# Mutating a minibinder against an Arthrobacter glycoside hydrolase

The target was a glycoside hydrolase family 16 protein from Arthrobacter.

Target sequence: MFLHSENGVAMGAAPSPKVDGAAQRPYNSLVYGRYSVRFKADVLPGFKLAWLLWPDSKQWPQDGEIDFPEGDLSKVIYAAVHGVENGVHDNEVLRPNVPFGDWHTATTEWRADGIEFFLDGKSLGVSRRFTPTKPMHYILQTESCSPTCPLPETQGHVLVDWVAIWAPS

Starting minibinder sequence: MIRLRGVDDELADELFDDDFDVLYIAVLDDDGDVALRIFGNDDTVDIEVDGETVRIPRREFRRLRRRDFELVPRR

Co-folded model of the target and the binder:
């Protein structure tokens, strides 16, 4: 029997291509912290995964957004941080050139001086440009047609082995 | 000895970081059911496994090390 998270499967015979706003209610919203997930996402052209921290204020992009793991399931895993530069939304993306399909551990360490991302224990680097400073909560989001739609026969799963959240000491 | 069902070595190693306090861990079994949960707050860390709950003061949990845990396979 599979371990899986919601992956856009619709009720009935066809997979749902998207679950909008579906969030595991995190254990308290935090400012900063470590957020880690061990997962396996099938290679599914036309589907996208975004595991993200979203501002409690809902003031986007002013209060930021931190995305890891993220990406089109037929492409590579990446991390993204969203913010504002010169009054305009901008982002910073870190790409490890690692595809979906296998088990991976994605870890985000969000601190006041930057955000470090680890894939399978290997640092992707530190993002400092748009480091959020206000409370955020964790959301698992799957999407379809972002931008390419899946073929009707495309189906599969995102499996989760464990999820873990730590607060700063 | 604290038994941790389904916790791999990678996750177990993260429990010993001095910069962070555990708040929430969920480990899933092959059926998608929860094999183990850890809940933390300022005062205690609760470990729920195999229908039982072990409550540990936060200060005592911070002193635990890898040798204090028995890693057992998920069912």
């Amino acid at each position: 029997m599979f371990l899986h998270s919601e992956n856009g499967v619709a009720m009935g015979a066809a997979p749902s291509p998207k679950v909008d706003g579906a969030a595991q209610r995190p254990y308290n919203s935090l400012v900063y912290g470590r957020y880690s997930v061990r997962f396996k996402a099938d290679v599914l052209p036309g589907f996208k995964l975004a595991w993200l921290l979203w501002p409690d204020s809902k003031q986007w992009p002013q209060d930021g957004e931190i995305d890891f793991p993220e990406g089109d399931l037929s492409k590579v895993i990446y991390a993204a941080v969203h913010g504002v530069e010169n009054g305009v939304h901008d982002n910073e993306v870190l790409r490890p050139n690692v595809p979906f399909g296998d088990w991976h551990t994605a870890t985000t360490e969000w601190r006041a001086d930057g955000i470090e991302f680890f894939l399978d224990g290997k640092s992707l680097g530190v993002s400092r440009r748009f480091t959020p400073t206000k409370p955020m909560h964790y959301i698992l989001q799957t999407e379809s047609c972002s931008p390419t739609c899946p073929l009707p026969e495309t189906q599969g799963h995102v499996l989760v082995d464990w999820v873990a959240i730590w607060a700063p000491s | 000895m604290i038994r941790l069902r389904g916790v791999d070595d990678e996750l177990a190693d993260e429990l010993f970081d001095d910069d962070f306090d555990v708040l929430y861990i969920a480990v899933l079994d092959d059926d998608g059911d929860v094999a183990l949960r850890i809940f933390g707050n300022d005062d205690t860390v609760d470990i729920e496994v195999d229908g039982e709950t072990v409550r540990i003061p936060r200060r005592e949990f911070r002193r635990l090390r890898r040798r204090d845990f028995e890693l057992v396979p998920r069912r």

All structures and binding outcomes described here came from computation, and none was measured.

## The pairing strand and its surroundings

The first trial made Y24Q in the starting design, the initial baseline, and the mutation was predicted to impair binding. Both residues, on the binder's second strand, made a backbone hydrogen bond with target I165. Glutamine added contact with target G21, while binder E14 lost its salt bridge to target R34. These shifts gave no clear explanation, and tyrosine was kept.

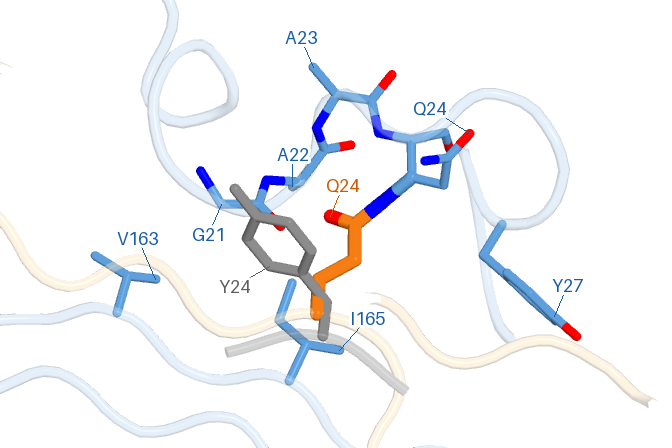
Y24Q, with the old side chain in gray, the new one in orange, and target residues including G21, Y27 and I165 in blue. Only one of the repeated predictions is pictured each time, with dashes for its possible hydrogen bonds; only those that persist from model to model count as bonds in the text.

D17N, in the loop before that strand, was predicted to be tolerated. Aspartate had rested against target R34 and formed a salt bridge with it, whereas neutral asparagine only grazed it. That charge pair apparently added little on balance. Like every mutation that made no difference, D17N was not carried forward.

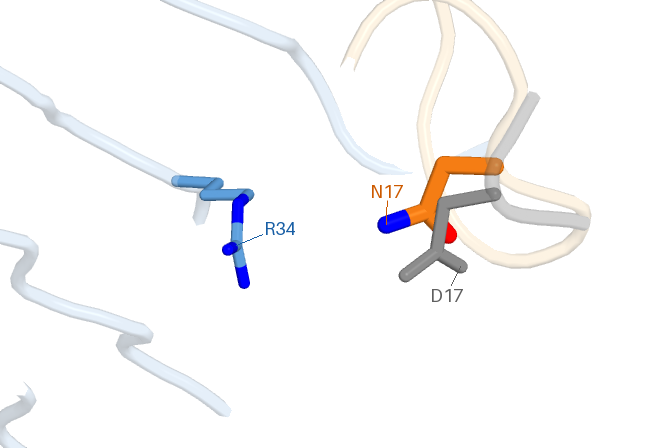
D17N beside target R34.

Computed binding stayed about level with F39Y, on the third strand. Neither ring made lasting contact with the target, so the added hydroxyl had no evident partner there.

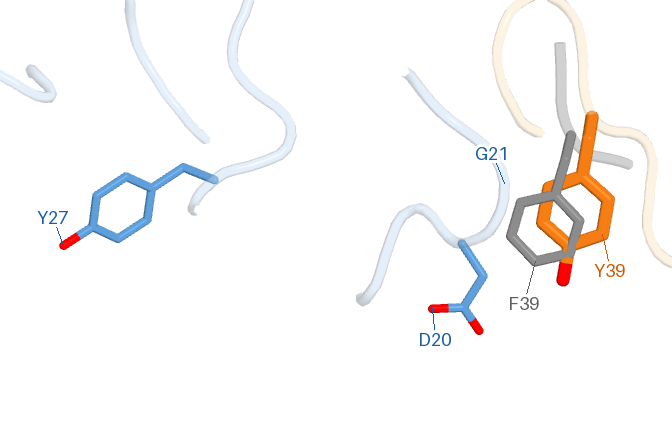
F39Y with target D20, G21 and Y27.

L28S, on the second strand, also left the modelled interface about as good as the baseline. Leucine had packed against target V160, while serine formed a hydrogen bond to that residue's backbone. Main-chain pairing with target D161 survived, and may have mattered more than the side chain.

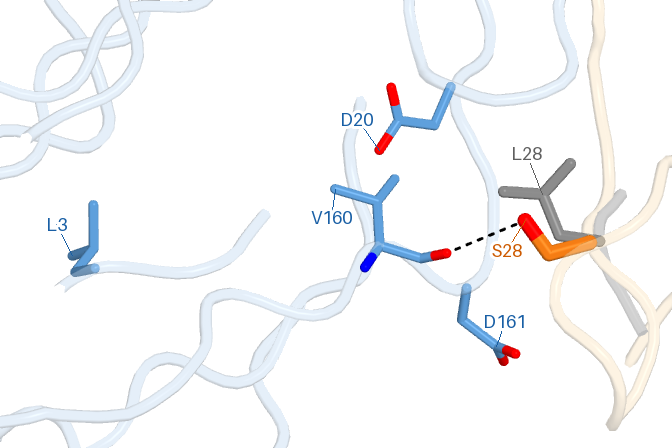
L28S among target L3, D20, V160 and D161.

F20W, at the start of the second strand, was predicted to boost binding. Phenylalanine had lain against target G33, R34, E109, R111, W166 and P168. Tryptophan kept all these neighbours and the backbone hydrogen bond to target S169, and it also reached target A167. Nearby, binder D18 gained a backbone hydrogen bond to target S169. The larger ring probably covered this patch more fully, since even charged residues such as arginine offer nonpolar surface along their side chains. The F20W design became the baseline.

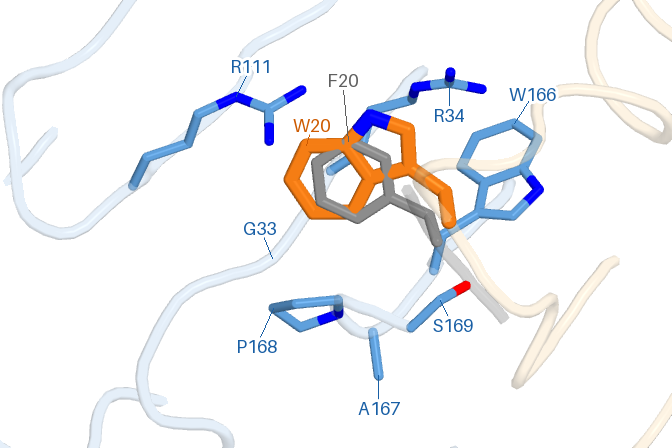
F20W with target G33, R34, R111, W166, A167, P168 and S169.

Further along the strand, A26I made little difference to predicted binding. Isoleucine preserved alanine's backbone pairing with target V163 and added side-chain packing against it. An extra contact was therefore no guarantee of a gain, and alanine stayed.

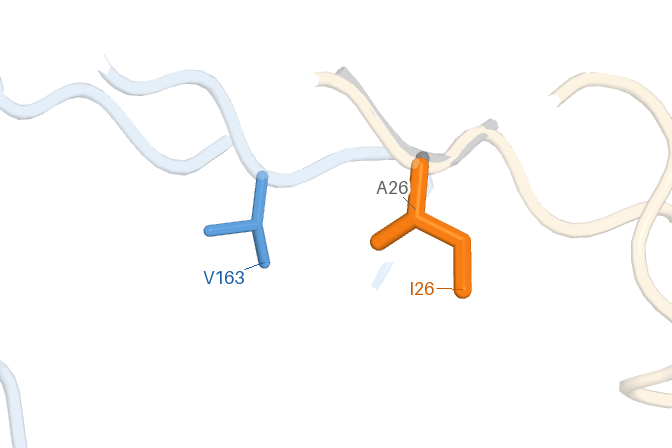
A26I next to target V163.

The charge reversal D43R was predicted to be neutral. This binder loop position had no persistent contact with the target in either form, which probably explained its indifference to charge.

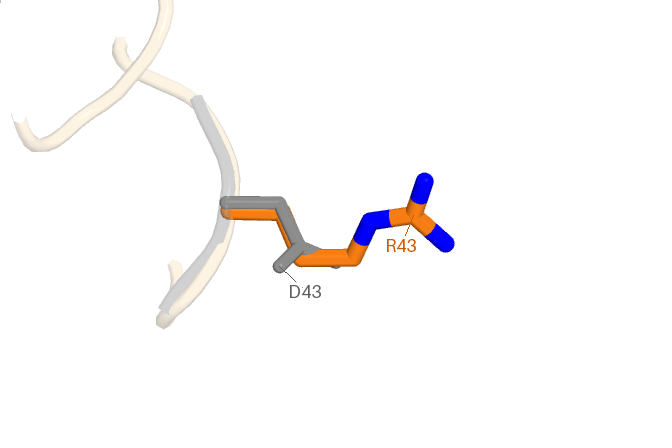
D43R, with no target residue near enough to be drawn.

## The first helix and the edges of the interface

With E14L, in the binder's first helix, computed binding went up. Glutamate had formed a salt bridge with target R34 and touched target W166. Leucine gave up the salt bridge, kept a backbone hydrogen bond to target R34, and packed against target R34, W162 and W166. Elsewhere, binder R74 gained packing against target D161, and binder D8 lost its hydrogen bond to target W162. A surface made of tryptophan rings and an arginine's carbon stem plausibly suited a nonpolar side chain better than a carboxylate, which is costly to draw out of water. E14L joined F20W in the baseline.

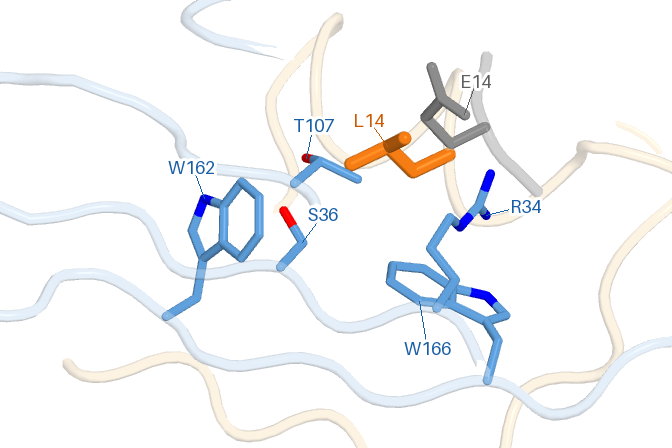
E14L with target R34, S36, T107, W162 and W166.

E10Q, a helical turn earlier, was predicted to be tolerated but brought no gain. Glutamine retained the hydrogen bond and packing with target T105, losing both the salt bridge to target R38 and the like-charge approach to target D120. Those losses may have offset each other, and binder D8 took up a salt bridge with the same arginine.

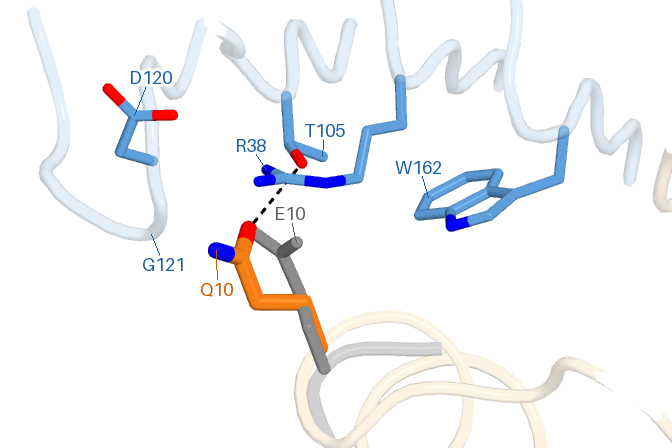
E10Q near target R38, T105, D120 and W162.

Back on the second strand, D21S left computed binding essentially unchanged. Serine kept the backbone pairing with target A167 and a hydrogen bond to target S169, though it lost aspartate's other contacts with that residue. Those seemed dispensable.

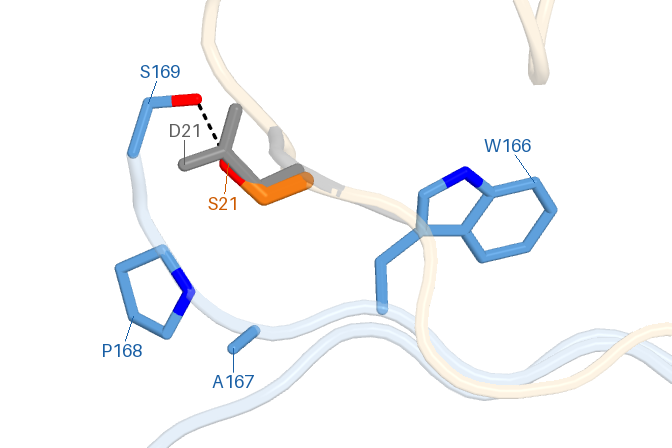
D21S alongside target W166, A167, P168 and S169.

The modelled interface neither improved nor deteriorated with L11M, in the first helix. Methionine lay against target W162 and W166 just as leucine had, suggesting that one hydrophobic side chain of similar size could stand in for the other. Leucine remained in the baseline.

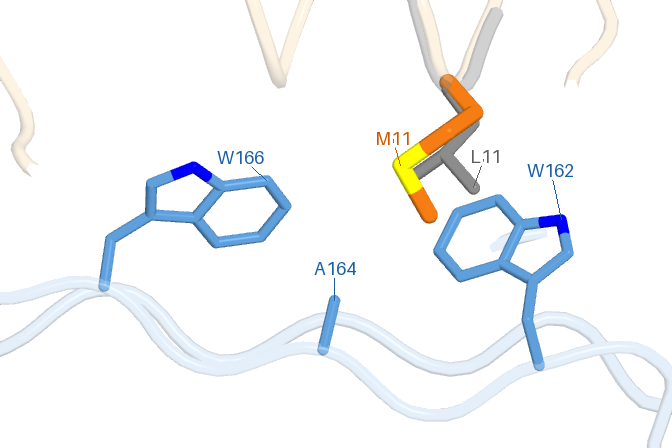
L11M with target W162, A164 and W166.

D30T had no appreciable effect on predicted binding. In the loop after the second strand, neither aspartate nor threonine engaged the target in any sustained way.

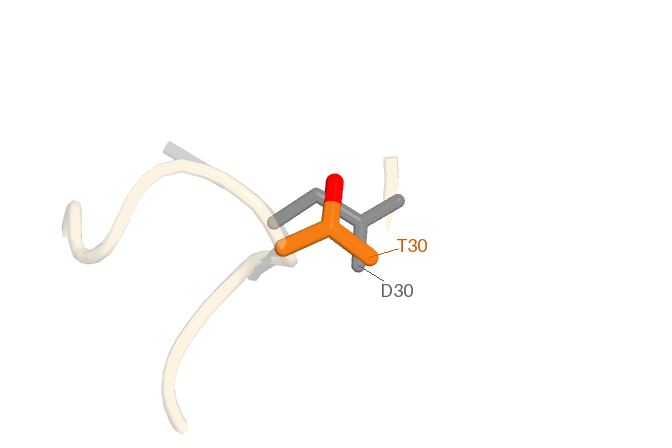
D30T, without any target residue in drawing range.

D19W placed a large ring just before binder W20, and computed binding held steady. Both the old and the new residue met the target only through a main-chain hydrogen bond with S169. Unlike its neighbour, this tryptophan found no surface to cover, which was probably why its bulk earned nothing.

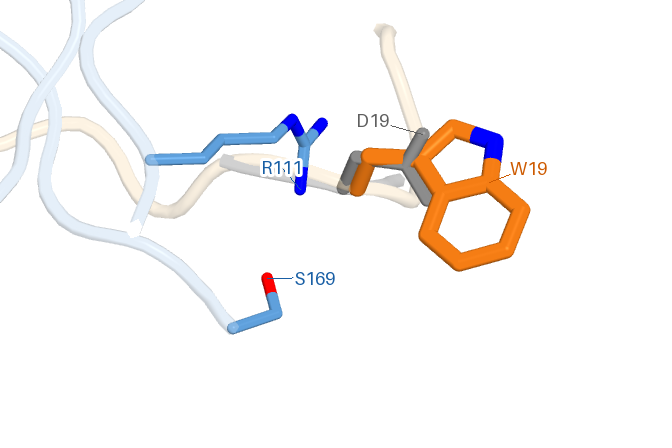
D19W beside target R111 and S169.

The next trial, D21Q, was predicted to be tolerated. Glutamine kept the backbone pairing with target A167 and still touched target S169, but no longer hydrogen-bonded to it. Taken with D21S, this suggested that binder position 21 contributed mainly through its backbone and needed no negative charge.

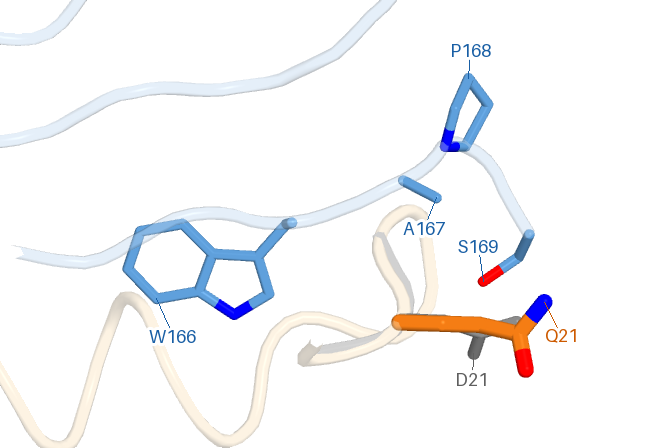
D21Q with target W166, A167, P168 and S169.

## Around the target's W162 and W166

L11D was predicted to be severely damaging. Leucine had spanned target W162 and W166, whereas aspartate touched and hydrogen-bonded to the former and lost the latter. Binder E10 also lost its hold on target T105. Since methionine had been accepted here, the likely cause was a short, charged side chain on an aromatic surface, where a new hydrogen bond could not repay the lost packing and the cost of shedding water. The mutation was discarded.

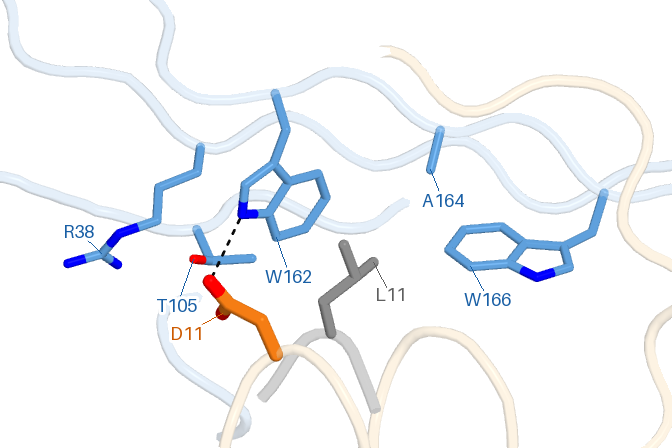
L11D among target R38, T105, W162, A164 and W166.

At the adjacent position, E10D scarcely moved computed binding. The shorter acid reproduced glutamate's salt bridge with target R38 and its contacts with target T105, and it still lay near target D120. Aspartate thus fitted this polar site, one residue away from where it had fared so poorly. The baseline kept glutamate.

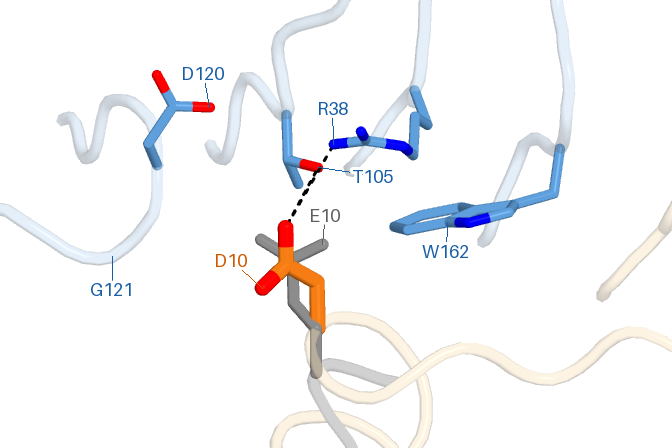
E10D with target R38, T105, D120 and W162.

With W20H, the modelled interface deteriorated sharply. Histidine gained a hydrogen bond to target R34 and still packed against target R34, W166 and A167, but it lost target G33, E109, R111 and P168. Binder D18 and D21 also lost backbone hydrogen bonds to target S169. The smaller, more polar ring probably left too much of the patch uncovered, consistent with tryptophan's earlier advantage over phenylalanine. Tryptophan was retained.

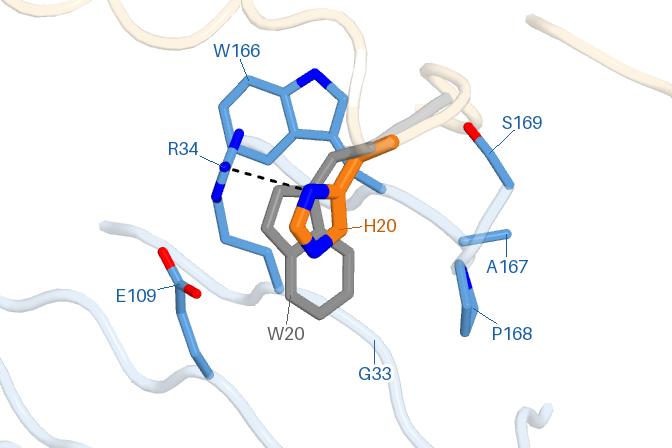
W20H with target G33, R34, E109, W166, A167 and P168.

A26V was predicted to be neutral for binding. Valine maintained the backbone pairing with target V163 without adding contacts of its own, although binder Y24 gained packing against target I165. As with isoleucine, a larger side chain offered no evident benefit, so alanine stayed.

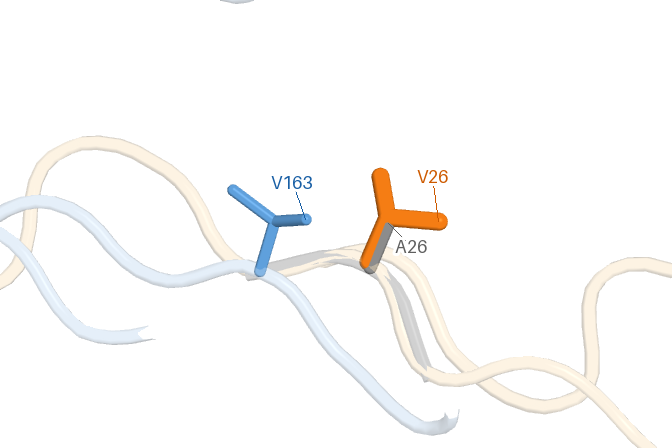
A26V beside target V163.

## The interface as a whole

The best design was F20W+E14L, which was predicted to bind far better than the starting minibinder and had a confidently modelled interface.

Final sequence: MIRLRGVDDELADLLFDDDWDVLYIAVLDDDGDVALRIFGNDDTVDIEVDGETVRIPRREFRRLRRRDFELVPRR

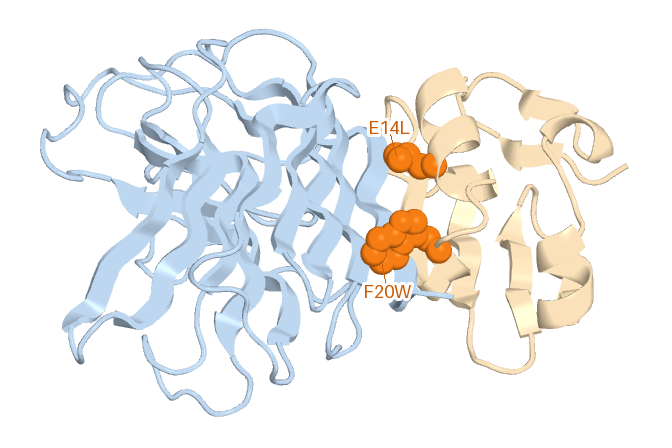
The final complex, with the target in pale blue, the binder in pale orange and the side chains changed by F20W+E14L as orange spheres.

The predictions favored a binder that paired a strand with the target's backbone and covered the neighbouring tryptophans with hydrophobic side chains. Binder D21, L23, Y24, A26 and L28 supplied the pairing, along target A167, I165, V163 and D161. Binder position 20 did best with a large aromatic, tryptophan, spread across the patch around target R34, W166 and P168. On the helix, the predictions favored leucine or methionine at binder position 11 and leucine over glutamate at 14, both facing target W162 and W166.

There was more freedom elsewhere. Binder position 10 accepted glutamate, aspartate or glutamine, each hydrogen-bonding to target T105, and positions 21, 26 and 28 accepted every replacement tried, with their backbone pairing intact. Mutations in the loops or on the third strand brought no predicted benefit.

The models argued against aspartate at binder position 11 and a small polar ring at 20, and, for less clear reasons, against glutamine in place of Y24. Around the target's tryptophans, they favored broad nonpolar packing over an isolated salt bridge or hydrogen bond.